Side-chain replacements in a minibinder against a Ferrovum DUF4214 protein

The target was the DUF4214 domain-containing protein from Ferrovum.

Target sequence: MCSAVGISGIHAGEDVKDNPAAGTVTVTGSGTQDTLVGLQQIRFSDQSLAFDTAAAPFASQSAELLVAAYGTSALTNKSLVGTVLGYMDSSGGSFSQAAQSVANLLHMVNSSQFVSTLWQNIVGSPIDPADLNLYTSALSNGIYTQSTLLAAAAQSPVNLSHVTLTGIAQHGLAFA

Starting binder sequence: MIKEMRKLVKKGIKIIKELKKKPKDKKDKKAFKKKIKKFEKEYKKFRKESPVFYIYQEFLNMMLDVLLKKMKSYAKKLN

Predicted complex (target, then binder):
């Protein structure tokens, strides 16, 4: 269940800090500081921010799926980010269900293209043909589906490090 | 080492393909349980002898783990 608050104004003049362990978000601006409890989203006039909570790391998990499926640059596509956040919310926080929705949105019918794309996004280099053959064989033999492969790859240690370096756990994830 | 891990992945996929045909003969069921035990032993050897610091090894280990879990699940249904 997503909870949100609307804040009038442009984000550029305020400093926002997420503390998921405490379940709080702190908004600081022009000599004032407000601490908001139990908040997953803040709506500003120019954009919205989504935050992790201790119980619901939806912003980070949405970013994991976005980076794996579309690459790190997708995190600046506020419309696409909003779509994937919507999948996380509508699934009740089910990462596997959100991964299925993202795989459907990606719509790569060709298994070789799908594997190559995820690998390039996560690793940053072309996949070795021998490994490509193994993963496409795993898909054709039902070892993975596209959604289970995406979910596993998105939560791989290397992909998690990409998301950690974005600072989303501290500043939230911008969307429209 | 990557080549050896790739070979084990191929063996695992083949074992699962054969298990999906639902062997009914008691001799075949015993042979598959033996193949799964051998696969698990080889996988554990790679995990023990090979520090996981290459991305390729990490992803192959993830697939080997999924393969082993599926083999055990299918083998459980053979009884």
């Amino acid at each position: 269940m997503c909870s949100a608050v609307g804040i009038s104004g442009i984000h550029a003049g305020e400093d926002v800090k997420d503390n998921p362990a405490a379940g709080t978000v702190t908004v600081t601006g022009s000599g004032t500081q407000d601490t908001l409890v139990g908040l997953q989203q803040i709506r500003f006039s120019d954009q919205s921010l989504a935050f992790d909570t201790a119980a619901a790391p939806f912003a980070s998990q949405s970013a994991e799926l976005l980076v794996a499926a579309y690459g790190t640059s997708a995190l600046t596509n506020k419309s696409l980010v909003g779509t994937v956040l919507g999948y996380m919310d509508s699934s009740g926080g089910s990462f596997s269900q959100a991964a299925q929705s993202v795989a459907n949105l990606l719509h790569m019918v060709n298994s070789s293209q799908f594997v190559s794309t995820l690998w390039q996004n996560i690793v940053g280099s072309p996949i070795d043909p021998a490994d490509l053959n193994l993963y496409t064989s795993a898909l054709s033999n039902g070892i993975y589906t596209q959604s289970t492969l995406l979910a596993a790859a998105a939560q791989s240690p290397v992909n998690l490090s990409h998301v950690t370096l974005t600072g989303i756990a501290q500043h939230g994830l911008a969307f429209a | 080492m990557i080549k050896e891990m790739r070979k084990l992945v191929k063996k695992g996929i083949k074992i699962i393909k054969e298990l999906k045909k639902k062997p009914k003969d008691k001799k075949d069921k015993k042979a598959f349980k033996k193949k799964i035990k051998k696969f698990e032993k080889e996988y554990k050897k790679f995990r023990k002898e090979s520090p996981v610091f290459y991305i390729y090894q990490e992803f192959l280990n993830m697939m080997l783990d999924v393969l082993l879990k599926k083999m055990k699940s299918y083998a459980k249904k053979l009884n």

All structures and binding outcomes described here were computed, and none was tested by experiment.

The first trial changed the starting binder, the initial parent, by R to Y at position 6, K to H at 17, K to L at 20 and E to I at 58. In predicted binding, this was a large step backward. No reliable pose emerged. The parent's R6 had formed salt bridges with target D128 and D131, and its K20 had hydrogen-bonded to the backbone of target N141. Uncharged tyrosine cannot form salt bridges, which may have contributed.

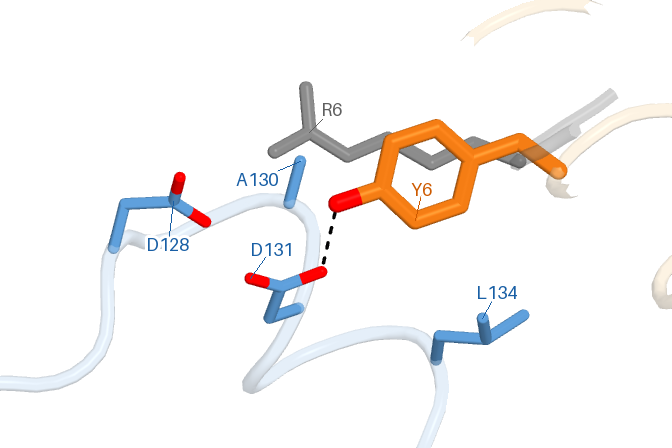
R to Y at binder position 6 beside target D128, A130, D131 and L134, with the old side chain gray, the new one orange and target residues blue. The close-ups each come from a single predicted structure, whose polar contacts are dashed; the text goes by what most predictions agree on, which may be fewer bonds.

The second trial replaced I with A at position 16, K with M at 20, Y with F at 56 and E with Y at 58. Introduced into the parent, these produced no net change in predicted binding, and the parent was kept. Binder A16 only grazed target I143, M20 lay against target N141 without the hydrogen bond, and F56 kept target W119 but lost D128 and D131. Binder Y58 added target S156 to its contact with P157. Either the lost contacts mattered little or the gain offset them.

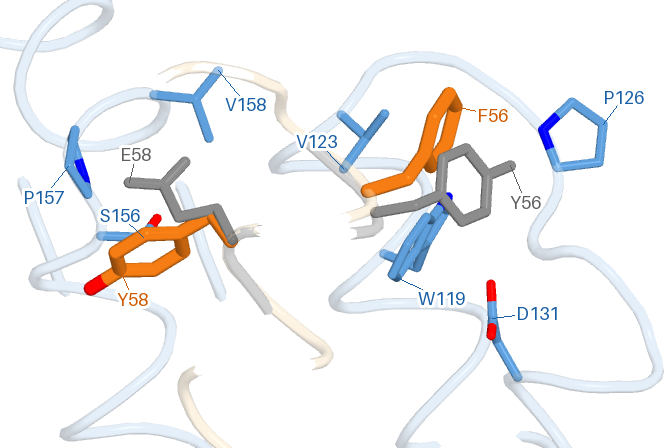
Y to F at binder position 56 and E to Y at 58, near target W119, D131, S156 and P157.

The third trial combined I to F at position 16, Y to F at 56, E to R at 58 and F to Y at 59. The set appeared detrimental to predicted binding. Binder Y59 gained a hydrogen bond to target S156 but lost the contacts F59 had made with target A153 and V158, suggesting that a hydroxyl suited this largely nonpolar site poorly. Binder F16 still met target I143, but R58 scarcely reached target P157, and I55 shifted from target W119 and V123 to V158.

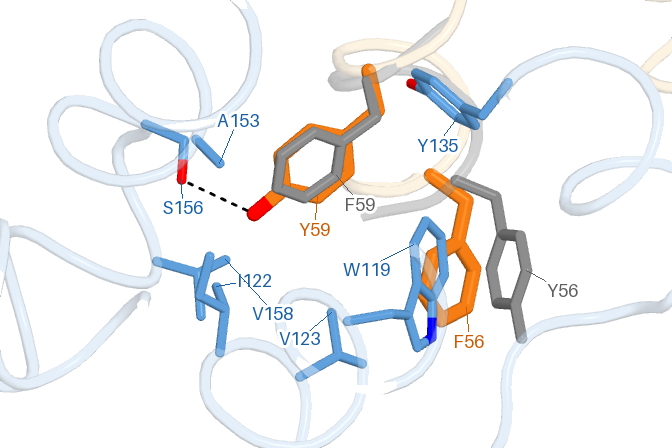
F to Y at binder position 59 and Y to F at 56, with target W119, A153, S156 and V158.

The fourth trial made the replacements I to K at position 13, E to L at 58, M to H at 63 and K to D at 70. Swapped into the parent, they severely impaired modelled binding. The binder adopted a different pose, with L58 against target W119, Y135, L149 and A153, and with K13 and D70 making no lasting contact. Binder M63 had nestled against target L134, Y135 and Y144, whereas H63 merely brushed target V158. Polar histidine may have been a poor match for the original hydrophobic patch.

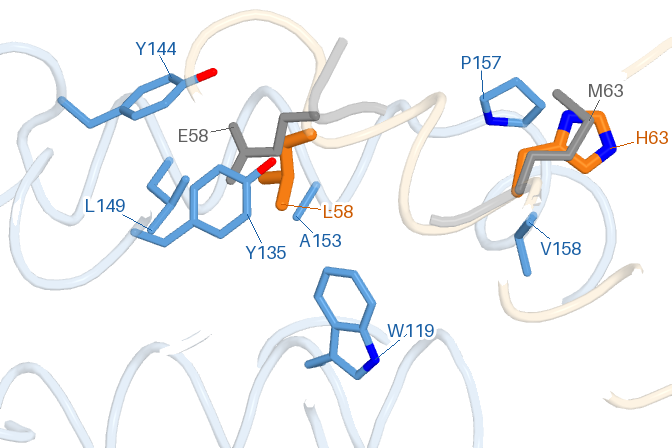
E to L at binder position 58 and M to H at 63, with the old binder laid onto the new pose near target W119, Y135, Y144 and V158.

The fifth trial swapped in K to W at position 20, Y to V at 56 and L to E at 67. This was predicted to leave a much weaker binder, with no dependable pose. The parent's L67 had rested on target I143, where a carboxylate would probably be unwelcome, although the other replacements may have shared the blame.

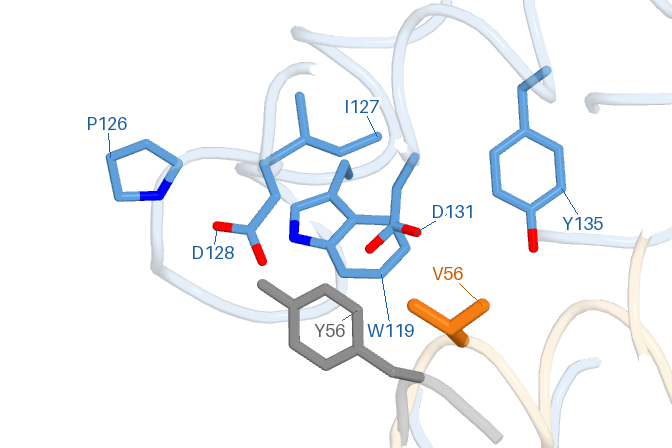
Y to V at binder position 56, near target W119, D128 and D131.

The sixth trial tested Y to W at position 56, E to Q at 58 and K to Y at 70. In predicted binding, this was neither a gain nor a loss, and the parent stayed. Binder W56 made no persistent contact, but Q58 added a hydrogen bond to the backbone of target V158, and Y70 covered target I143 as lysine had. Aromatic packing at position 56 therefore seemed dispensable.

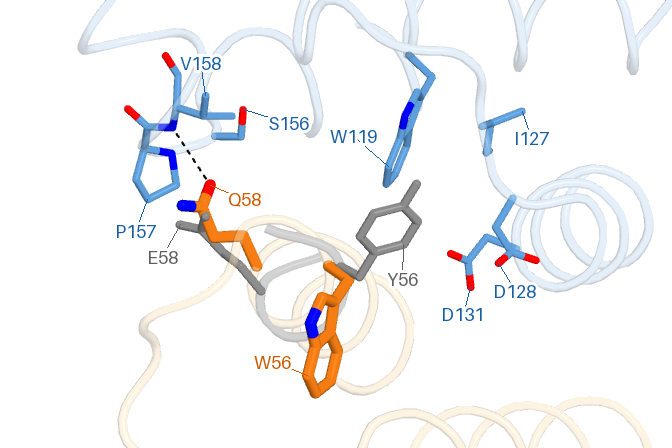
Y to W at binder position 56 and E to Q at 58, with target W119, D131, P157 and V158.

The seventh trial introduced R to H at position 6, I to V at 55, F to Y at 59 and V to T at 66. Together they produced a large predicted loss in binding. Binder H6 kept only a hydrogen bond to target D131 in place of the salt bridges, and Y59 again lost target A153 and V158. Binder V55 moved from target W119 and V123 to V158, and T66 touched target I143 instead of Y144. Weaker anchoring at positions 6 and 59 was a plausible cause.

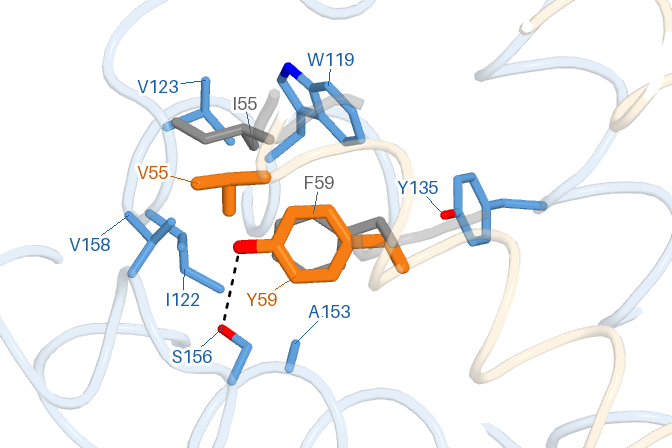
F to Y at binder position 59 and I to V at 55, with target W119, V123, A153 and V158.

The eighth trial joined R to H at position 6, K to R at 17, M to F at 62 and M to E at 63. The combination appeared highly detrimental to predicted binding and gave no trustworthy pose. In the parent's arrangement, binder E63 would have brought a charge against target L134, Y135 and Y144, while F62 would have placed a rigid ring where flexible methionine met target A152 and S156.

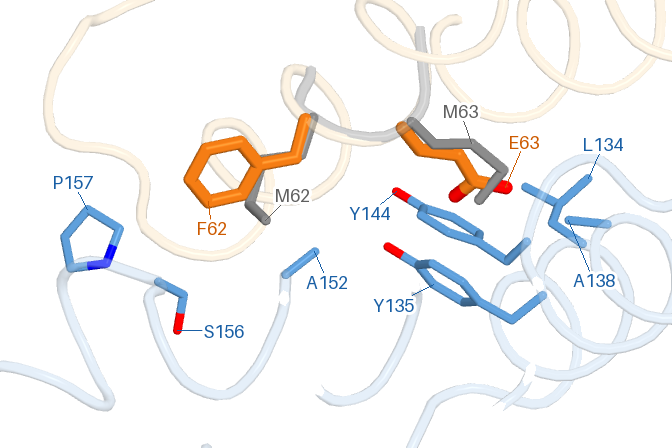
M to F at binder position 62 and M to E at 63, laid onto the parent's pose near target L134, Y135, Y144, A152 and S156.

The ninth trial changed I to W at position 13, K to Y at 17 and K to Y at 70. In the parent, these greatly impaired modelled binding, and no pose was convincing. Binder I13 and K17 had both lain against target N141, where bulky rings may not have fitted. Binder Y70 was a less likely cause, having been tolerated in the sixth trial.

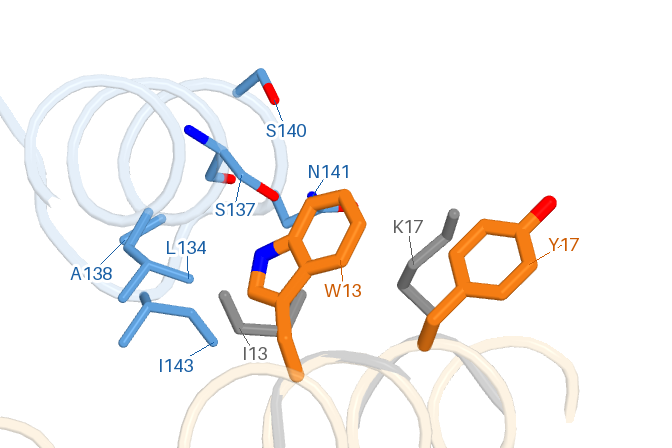
I to W at binder position 13 and K to Y at 17, laid onto the parent's pose near target L134, N141 and I143.

The tenth trial swapped in K to A at position 10, I to K at 13 and I to M at 55. The binder was predicted to be far weaker and could not be placed reliably. Alanine removed most of the side chain that had rested on target L134, and lysine put a charge beside target N141. Any effect of binder M55 near target W119 and V123 could not be separated from these.

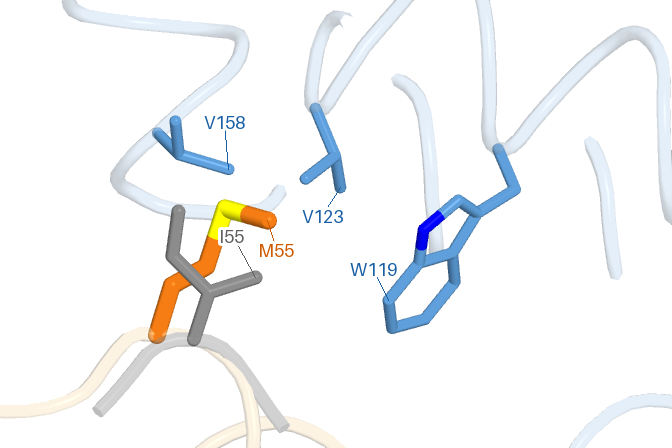
I to M at binder position 55, laid onto the parent's pose near target W119, V123 and V158.

The eleventh trial comprised K to S at position 20, F to Y at 59 and M to F at 62. In predicted binding, it was a large step backward. The short binder S20 no longer reached target N141. Binder Y59 hydrogen-bonded to target D131, abandoning A153, S156 and V158, while F62 left target A152 and S156 and only skimmed Y144. The new hydrogen bond apparently could not compensate for the lost packing.

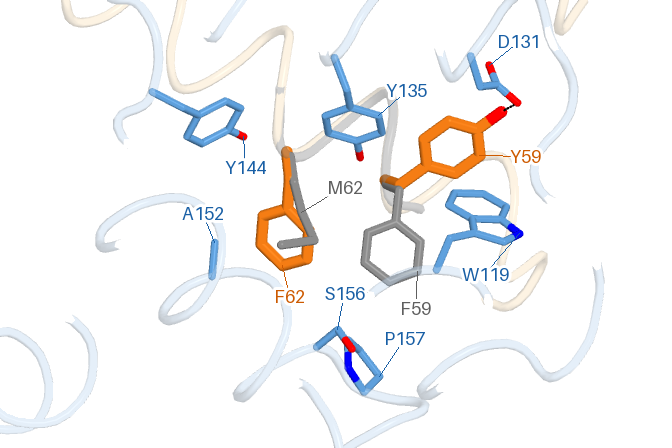
F to Y at binder position 59 and M to F at 62, with target D131, Y144, A152 and S156.

The twelfth trial introduced I to Y at position 13, E to Y at 58, L to R at 60 and M to Y at 62. These produced a steep loss in predicted binding and no credible pose. Binder Y58 had been tolerated earlier, so suspicion fell on the rings at 13 and 62 and on R60, which put a long, charged side chain where leucine had lightly touched target D131, L134 and Y135.

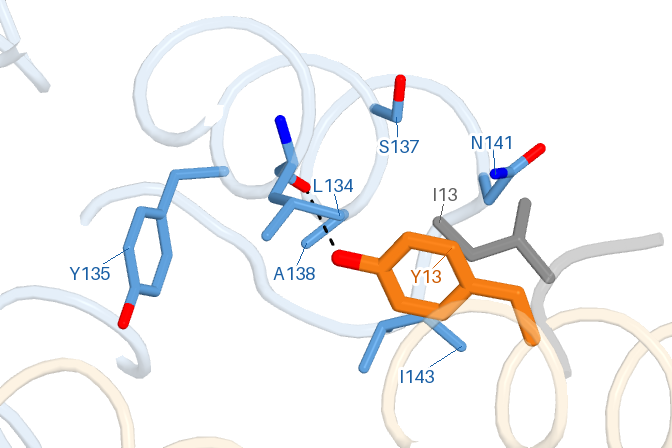
I to Y at binder position 13, near target L134, N141 and I143.

The thirteenth trial combined D to G at position 28, Y to Q at 56, F to M at 59 and M to Q at 62. The set appeared beneficial to predicted binding and became the new parent. Binder Q56 kept target W119 and gained a hydrogen bond to D131. Binder Q62 retained target A152 and S156 while hydrogen-bonding to the A152 backbone. Binder M59 touched less of the target than phenylalanine had, but held W119 and its own backbone hydrogen bond to target Y135. Position 28 made no steady contact before or after. The flexible amides may have helped by adding polar bonds while preserving packing, though no replacement was tested alone.

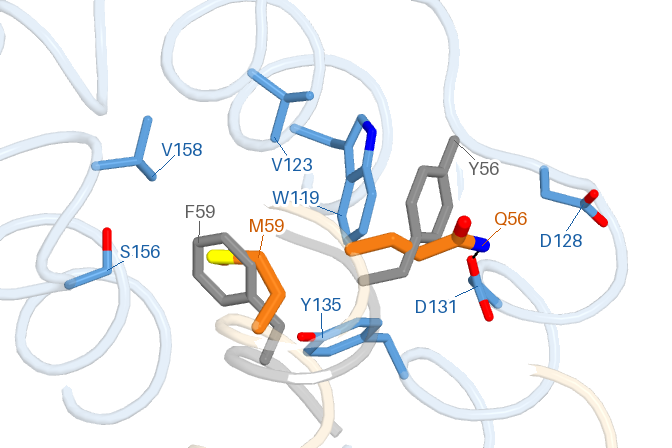
F to M at binder position 59 and Y to Q at 56, with target W119, D131 and Y135.

The fourteenth trial changed I to P at position 55, M to L at 63 and V to T at 66. Swapped into the new parent, these boosted modelled binding and were carried forward. Binder T66, similar in shape to valine, stayed against target Y144 and added a hydrogen bond to it. That bond had been absent in the seventh trial, so it seemed to depend on the surrounding residues. Binder L63 kept target Y135 and Y144 but lost L134, and P55 preserved contact with target V123 and V158. Binder E58, M59 and L60 also settled against target V158, A153 and D131, respectively, suggesting a closer fit.

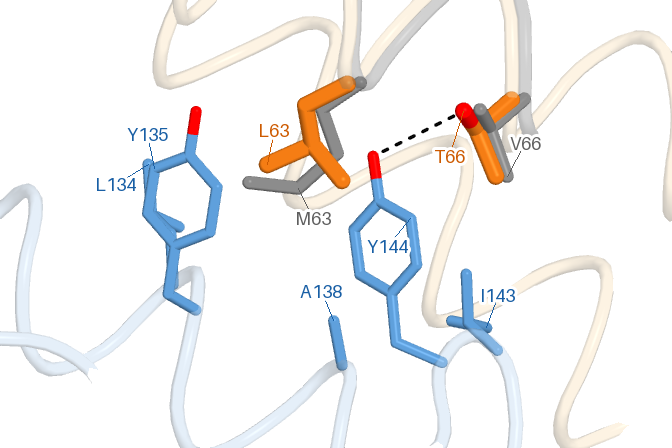
M to L at binder position 63 and V to T at 66, with target L134, Y135 and Y144.

The fifteenth trial swapped in I to V at position 16, K to A at 45 and R to Q at 47. This was predicted to leave an equally good binder, and the parent was retained. Binder V16 still touched target I143, and positions 45 and 47, in the second helix, had no lasting target contact in either design. Binder Q62 lost target S156 without evident cost.

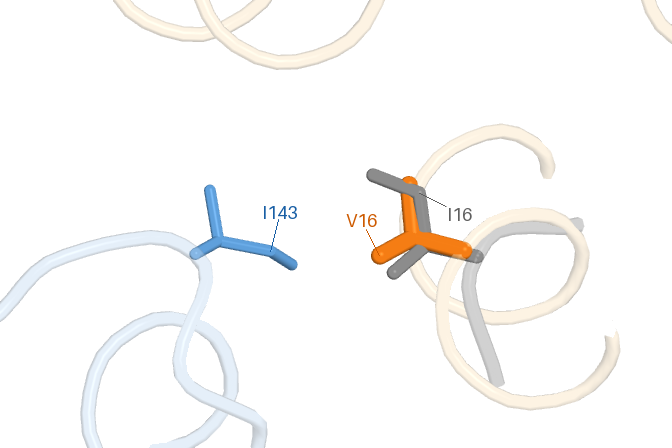
I to V at binder position 16, beside target I143.

The best design overall came from the fourteenth trial, carried G28, P55, Q56, M59, Q62, L63 and T66, and had a confidently predicted interface.

Final binder sequence: MIKEMRKLVKKGIKIIKELKKKPKDKKGKKAFKKKIKKFEKEYKKFRKESPVFYPQQEMLNQLLDTLLKKMKSYAKKLN

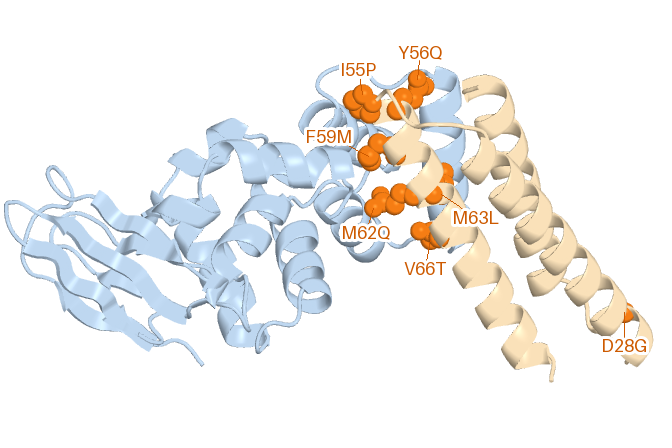
The final complex, with the target pale blue, the binder pale orange and side chains that differ from the start shown as orange spheres.

The predictions favored a binder that engaged this target through its first and third helices. In the first, they favored R6 against target D128 and D131, V9 and K10 over target L134, I13 near target I143, and K17 on target N141. In the third, they favored nonpolar side chains at 55 for target V123 and V158, at 59 for target W119, I122 and A153, at 63 for target Y135 and Y144, and at 67 for target I143. Around these, the preferred design had uncharged hydrogen-bonding residues: Q56 for target D131, Q62 for the target A152 backbone and T66 for target Y144. Binder positions 16, 20, 58 and 70 tolerated some variation.

The predictions disfavored designs that lost R6 or carried lysine or large rings at 13, tyrosine at 59, rings at 62, polar or charged residues at 63, or glutamate at 67. Because replacements always came in groups, each of these preferences remained an inference.